The DUF4177 domain-containing protein of Cystobacterineae poses a problem of mixed chemistry. Across its strands, loops and a helix, aromatic and aliphatic side chains lie among amides and charged groups, and a binder must cover the former while leaving the latter with water or a hydrogen-bond partner. All structures and binding outcomes described here come from computed predictions, not measurements.

Target sequence: MAPRRFEYRLVQSQEGRVTFVNGHWAGRVPIEEASRSTKPFESCLSVVDWLQTEGQQGWELVSATVEAAGGQNLTRLYLKRELG

Starting antibody Fv: VH: EVQLVQSGAEVKKPGSSVKVSCKASGYTFSILAISWVRQAPGQGLEWMGVIVTFLGLINYAQKFQGRVTITADESTSTAYMELSSLRSEDTAVYYCARVPVGPDQEDTYWGQGTLVTVSS VL: NFMLTQPHSVSESPGKTVTISCTRSSGSVELFGVQWYQQRPGSAPTTVIYENNKRSSGVPDRFSGSIDSSSNSASLTISGLKTEDEADYYCQSSDFLGWTAVFGGGTKLTVL

The predicted pose of the binder on its target:
């Protein structure tokens, strides 16, 4: 039996919002525009909404971690999806 | 086009500190991930740390934790790296560079380098 | 924490093809990506390849990058080798989870 194969996705969240997916800015406005705002993460989906959307595309949450970086907490989400 | 222009060479005594500047132009400063990388004579490149101002993020390589301080002044689009308690082993060329974050990063850019010589 | 391992040196004749390897000790090169820099003596590094296989502006198409997921390695390939390609080459990868970067030890390319 051939082994099941998976692809993985690493997600960073800040202030309850998904900011980067595999290192790509995930806000709905361009990162340059977001950087000029007093609420730079406002155009990013909440983690819950993001997970619901990606789950419908076959992504499964494997683990979440919280780490301190530069005086703030970063939440990381590790997702997988089976390759067909 | 992004340009990173660094301050001039410095000669320092052991035990002192050095602060090197890196002025960025040609791009929005707050979204640049600006790293500091050093190269001792005849040696390879060694990453020291990064600052990304719009994320409120500063991170240091373990080796330099406690001796390096990276800051930025958005009003002048300038990042700074300060290395304290200098030793002769800290003699190196210090570069600022845009370090890509993840696979979808744009091209990278390097400053011209700043020679710091630590001698008694 | 991870390491990038490169050969210390490689050499090849003008007109030939050389490949420089870069093996990542942990974490997927496919996920985290690899950059390649060229450094001529006395000069700052310049970018040759970013995001595994994208050439920086002005870099000739005889420079190419690739990855091999099974060995968790990246390769810089220079075809039609010219004497001006003689330089040190560094690979670099990141851990964007920790916002860190790591450089390989560098490879000295000699063109004979």

Antibody residues are marked HC (heavy chain) or LC (light chain) and numbered sequentially along each chain; unmarked residues belong to the target. Each mutant is made from, and compared with, the best design so far, called the parent.

HC Leu55→Lys replaces a leucine that rests against target Phe20 and Phe41. The mutation is predicted to weaken binding greatly, and the parent stays. No reliable bound structure emerges, but a likely cost is the burial of a charge against aromatic rings.

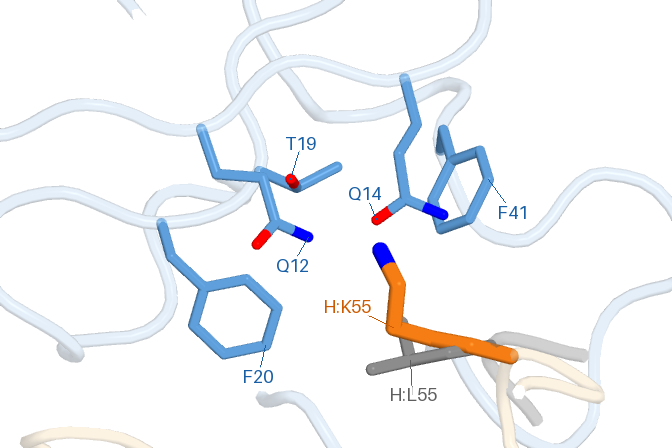
HC Leu55→Lys, laid onto the parent's pose near Gln12, Gln14, Phe20 and Phe41, with the old side chain gray, the new one orange and target residues blue. Only one of the repeated predictions is pictured each time, with dashes for its possible hydrogen bonds; the text follows the consensus of the predictions, so the two can differ.

The next mutant combines HC Leu55→Lys with LC Leu97→Trp and LC Gly98→Gln. LC Leu97 contacts Leu10, Arg76 and Tyr78, with a backbone hydrogen bond to Arg76, which LC Gly98 only grazes. If we introduce all three, we expect far looser binding, so none is kept. The binding geometry is uncertain, and the lysine alone could account for the loss.

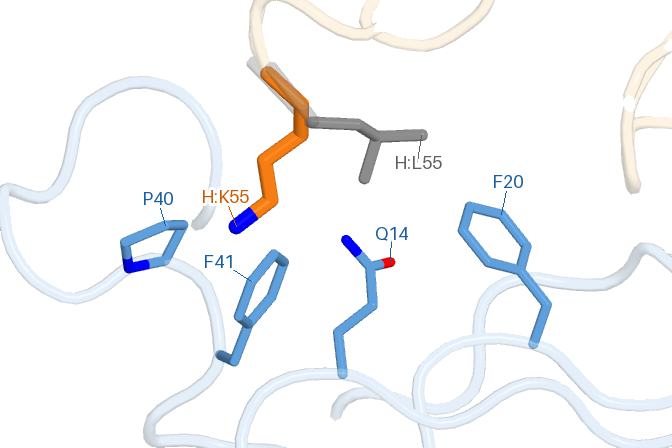
HC Leu55→Lys in the triple mutant, laid onto the parent's pose beside Gln14, Phe20, Pro40 and Phe41.

HC Phe54→Tyr adds a hydroxyl to a ring set among target Trp25, Ile31, Ser35 and Phe41, while LC Leu97→Ile moves a branch point beside Arg76. This mutant shows a large predicted affinity loss and is dropped. It cannot be placed with confidence. Both changes are conservative, which suggests that at least one site is exacting about fit.

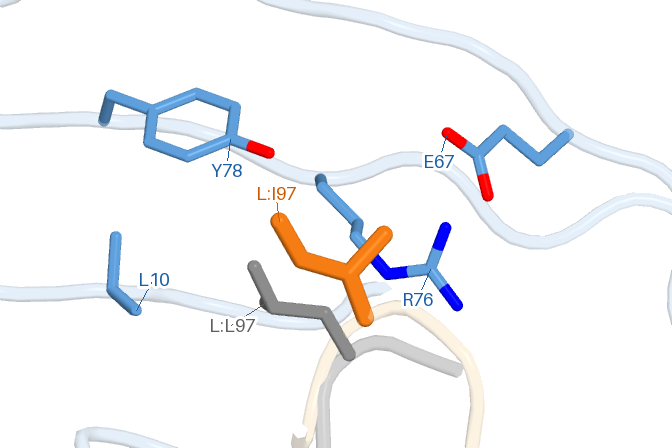
LC Leu97→Ile, laid onto the parent's pose near Leu10, Glu67, Arg76 and Tyr78.

HC Phe54→Asn and HC Leu55→Ile alter both residues on the target's aromatic patch, and LC Phe32→Val shrinks a neighbor of Leu10. Together they weaken modelled binding severely, and the parent stands. No dependable complex is available, though lost nonpolar contact is a plausible cause.

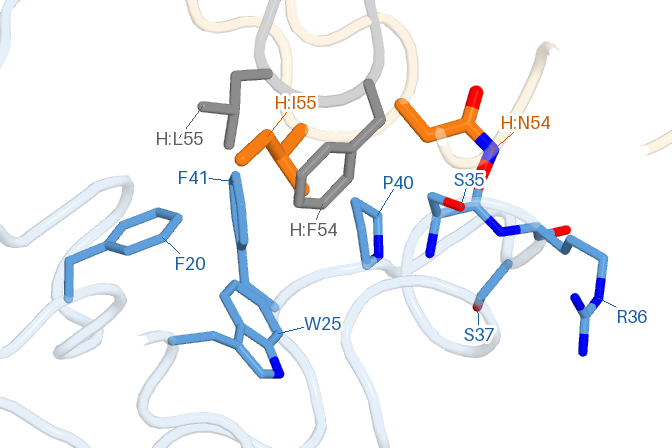
HC Leu55→Ile and HC Phe54→Asn with Phe20, Trp25, Ser35 and Phe41.

HC Val101→Gln changes a residue that brushes Gly23. It comes with LC Phe32→Ile, beside Leu10, and LC Trp99→Ile, which replaces an indole that lies against Gln12 and Phe20 and hydrogen-bonds to Gln12. With these in place, we expect much looser binding, and they are discarded. The pose is unresolved; isoleucine cannot reproduce the indole's breadth or polar group, but its share of the loss is unknown.

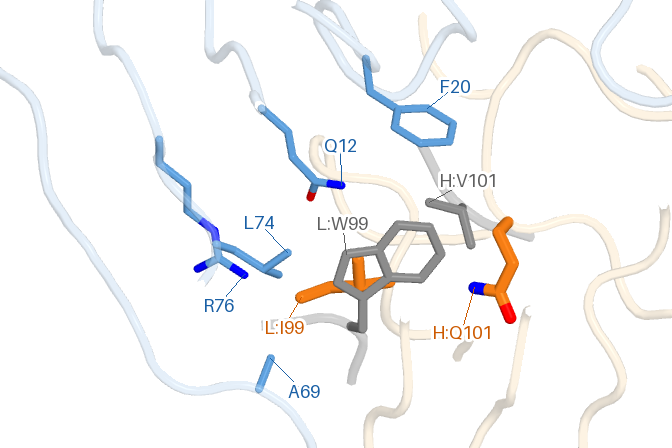
LC Trp99→Ile and HC Val101→Gln with Gln12, Phe20, Leu74 and Arg76.

HC Leu57→Asp replaces a side chain in faint contact with Leu74. Predicted affinity falls steeply, and the leucine remains. Although no trustworthy pose results, one may infer that a carboxylate is costly to strip of water beside this nonpolar residue.

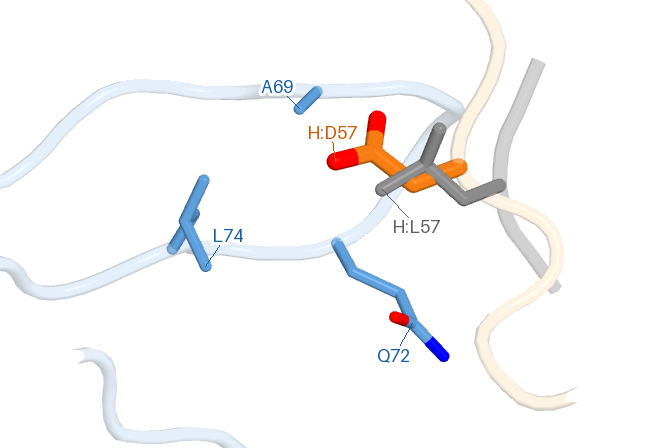
HC Leu57→Asp near Ala69, Gln72 and Leu74.

HC Gly102→Ser adds a side chain where the antibody just reaches Gly23. It strengthens predicted binding, and this mutant becomes the parent. Serine still only grazes Gly23. Elsewhere, LC Leu31 gains contact with Asn22, while HC Thr28 loses its hydrogen bond to Glu32 and HC Ile31 leaves target Ile31. These contacts do not readily explain the gain; replacing glycine may restrain the loop.

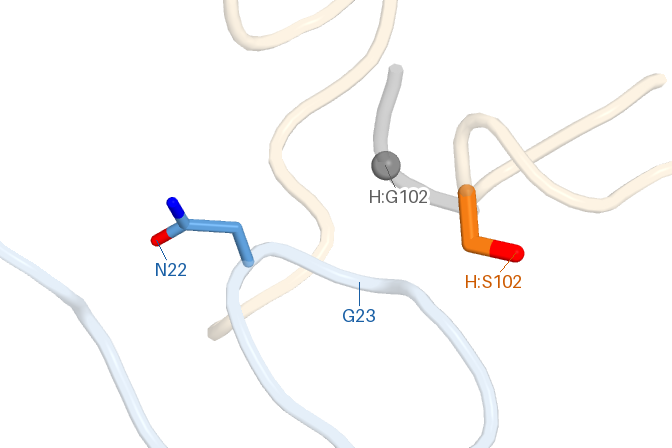
HC Gly102→Ser beside Asn22 and Gly23.

HC Ile31→Ala trims a side chain lying against Glu32, and HC Leu57→Ile reshapes one that now has no persistent contact. If we introduce both, we expect tighter binding, and both are carried forward. The alanine lightly touches Glu32 and Ser35, and the isoleucine skims Gln12, Ala69 and Leu74. Less hydrocarbon beside the glutamate may help, as may a better fit near Leu74.

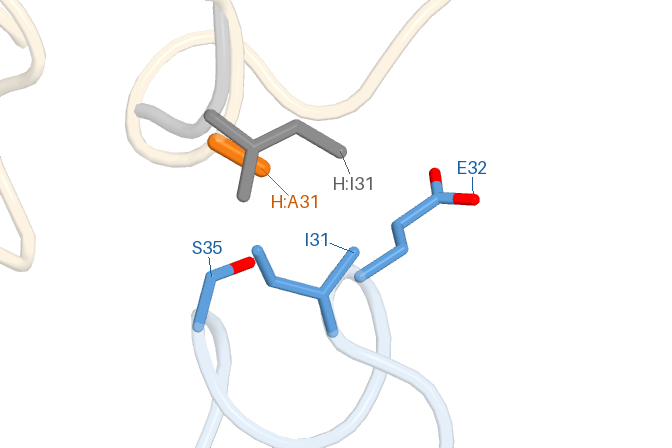
HC Ile31→Ala against target Ile31, Glu32 and Ser35.

HC Ala31→Gly removes the methyl near Glu32 and Ser35, while LC Leu97→Val shortens a residue touching Leu10 and Arg76. The result is a predicted affinity loss, and the parent is retained. Glycine grazes only Ser35, and valine keeps its Arg76 interactions but no longer covers Leu10. Either residue may be too small.

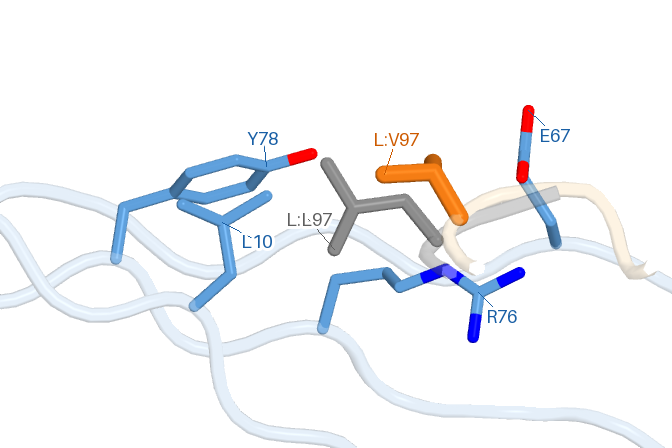
LC Leu97→Val with Leu10, Glu67, Arg76 and Tyr78.

HC Ile57→Phe enlarges the residue skimming Leu74. Alongside it, HC Pro103→Asn replaces a proline on Gly23 and His24, and HC Asp104→Phe replaces a hydrogen-bond partner of His24. The set weakens computed binding and is not kept. Yet HC Phe57 spreads over Gln12, Gln14, Gly70, Gln72 and Leu74, HC Asn103 hydrogen-bonds along Asn22 to His24, and HC Phe104 meets target Phe20 and Ile31. These contacts may not repay the loss of proline's rigidity or the aspartate's bond.

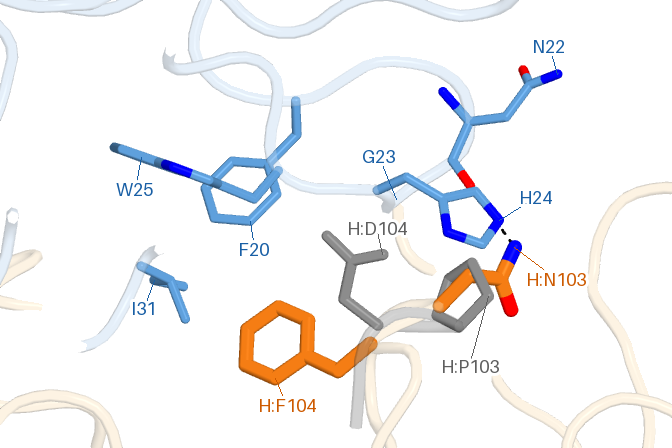
HC Pro103→Asn and HC Asp104→Phe with target Phe20, Asn22, Gly23, His24 and Ile31.

HC Leu55→Asn puts an amide where leucine covers Phe20 and Phe41 and bonds through its backbone to Gln14. Here we expect far looser binding, so leucine stays. Asparagine keeps Phe41 but loses Phe20, and its backbone bonds to Gln72 instead. Taken with the lysine mutant, this suggests that even a neutral polar group substitutes poorly for hydrocarbon here.

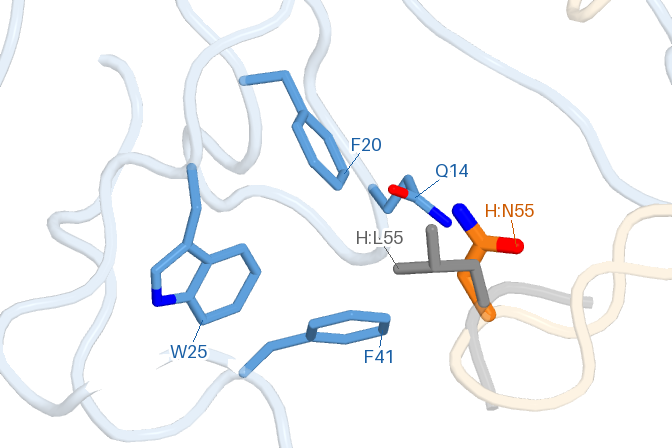
HC Leu55→Asn among Gln14, Phe20, Trp25 and Phe41.

HC Ser30→Thr alters a hydrogen-bond partner of the Ser35 backbone, HC Leu32→Tyr a residue without lasting contact, and LC Leu97→Phe the residue on Leu10 and Arg76. The mutant gains predicted affinity and becomes the parent. Threonine keeps the bond and engages Ser35 further, while tyrosine finds no stable partner. Phenylalanine spans Leu10, Val11, Gln12, Asn22 and Gly23. Its broader coverage may contribute, although contacts also shift elsewhere, with HC Ser102 now bonding to the Trp25 backbone.

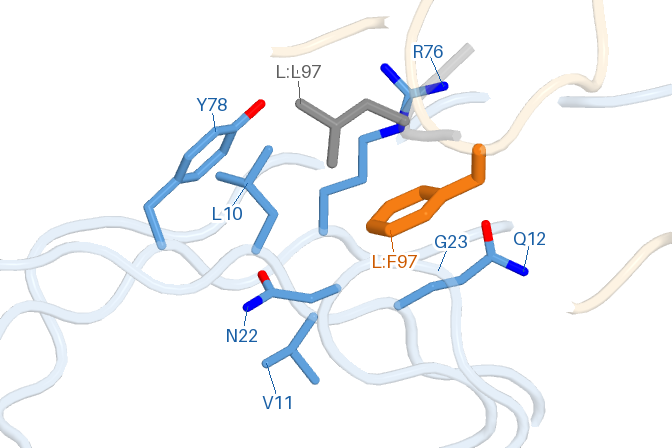
LC Leu97→Phe with Leu10, Val11, Gln12, Asn22, Gly23 and Arg76.

HC Thr30→Ser and HC Ser102→Asp change the partners of Ser35 and Trp25, and LC Gly98→Met fills a position with no regular contact. They strengthen modelled binding, and all pass into the parent. Both HC positions keep their hydrogen bonds. Methionine lies against Arg76, and LC Phe97 shifts from Asn22 and Gly23 toward Arg76 and Tyr78, regaining the backbone bond to Arg76. Better enclosure of the arginine is a reasonable, though untested, explanation.

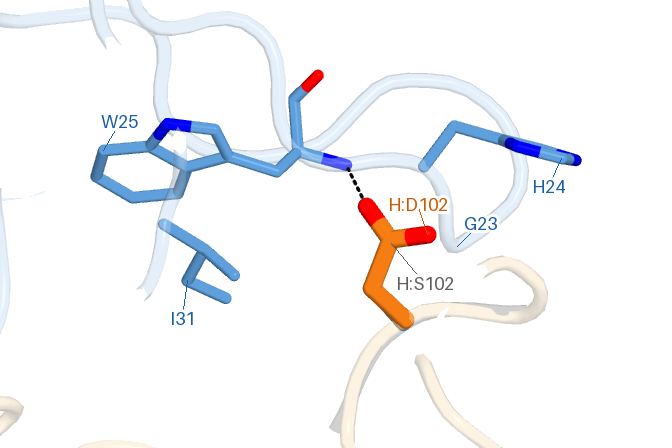
HC Ser102→Asp near target Gly23, His24, Trp25 and Ile31.

HC Gly56→Asn adds a side chain close to Ala69, Gly70 and Gln72. With it come HC Asp102→Ser, at the Trp25 backbone, and LC Phe97→Leu, on the strand surface from Leu10 to Tyr78. If we introduce these, we expect roughly steady binding, and the parent stays. The HC Asn56 backbone bonds to Gln72, serine holds Trp25, and leucine keeps only Leu10 and Arg76. The effects may be small or may cancel.

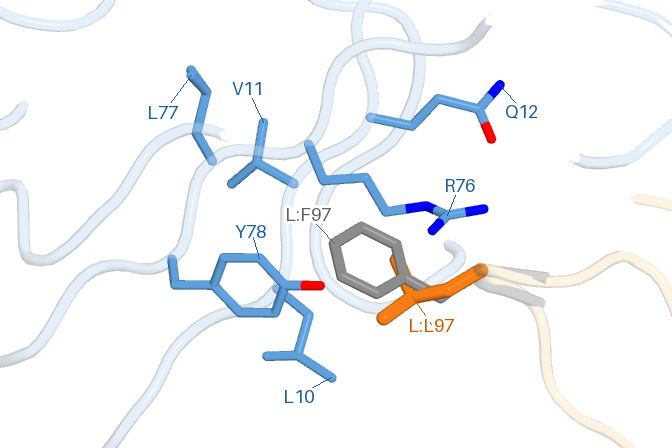
LC Phe97→Leu with Leu10, Val11, Gln12, Arg76 and Tyr78.

HC Tyr32→Asn replaces a ring that brushes Glu32, LC Phe97→Leu again removes the ring on the strands, and LC Met98→Leu alters a neighbor of Arg76. This mutant loses predicted affinity and is set aside. Asparagine makes no lasting contact, LC Leu97 holds only Arg76, and LC Leu98 merely skims Ala69 and Arg76. Thinner coverage of the strands is a likely contributor.

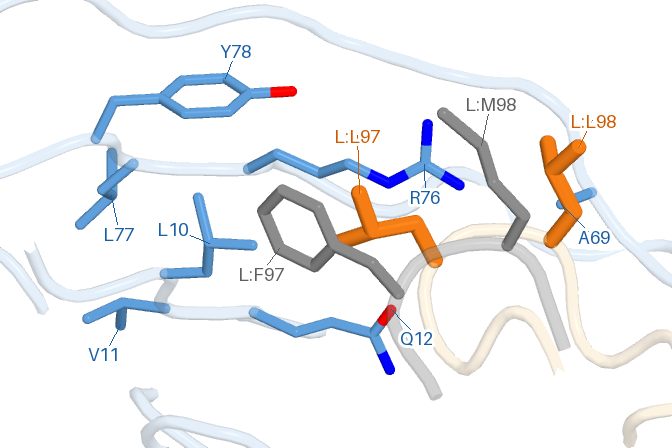
LC Phe97→Leu and LC Met98→Leu with Leu10, Val11, Gln12, Ala69, Arg76 and Tyr78.

The best design overall is predicted to bind far better than the start. It carries HC Ile31→Ala, HC Leu32→Tyr, HC Leu57→Ile, HC Gly102→Asp, LC Leu97→Phe and LC Gly98→Met.

Final sequence: VH: EVQLVQSGAEVKKPGSSVKVSCKASGYTFSAYAISWVRQAPGQGLEWMGVIVTFLGIINYAQKFQGRVTITADESTSTAYMELSSLRSEDTAVYYCARVPVDPDQEDTYWGQGTLVTVSS VL: NFMLTQPHSVSESPGKTVTISCTRSSGSVELFGVQWYQQRPGSAPTTVIYENNKRSSGVPDRFSGSIDSSSNSASLTISGLKTEDEADYYCQSSDFFMWTAVFGGGTKLTVL

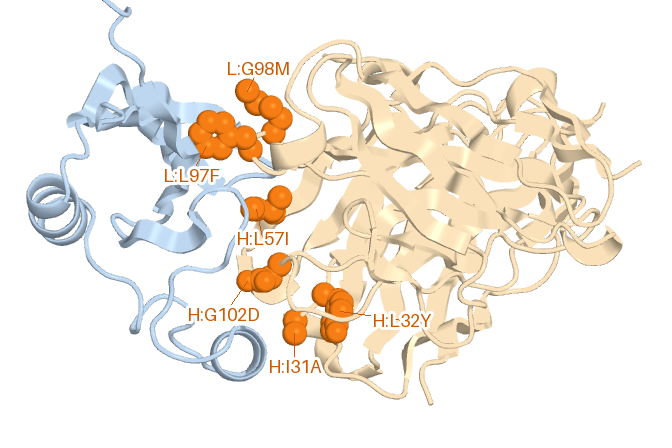
The final complex, with the target pale blue, the antibody pale orange and side chains that differ from the start as orange spheres.

The predictions favor nonpolar cover for target Phe20, Trp25 and Phe41, supplied by HC Phe54 and HC Leu55, with the clearest evidence for the leucine. On the strands they favor large side chains: LC Phe97 across Leu10 and Tyr78, LC Met98 against Arg76, and LC Trp99 at Gln12 and Phe20, though each is tested only in combination. Around this core they favor a small residue such as HC Ala31, an aliphatic HC Ile57, a hydroxyl at HC position 30 for Ser35, and serine or aspartate at HC position 102 for the Trp25 backbone. They disfavor lysine or asparagine at HC position 55 and aspartate at HC position 57, and they counsel against trading HC Pro103 and HC Asp104 merely for additional contacts.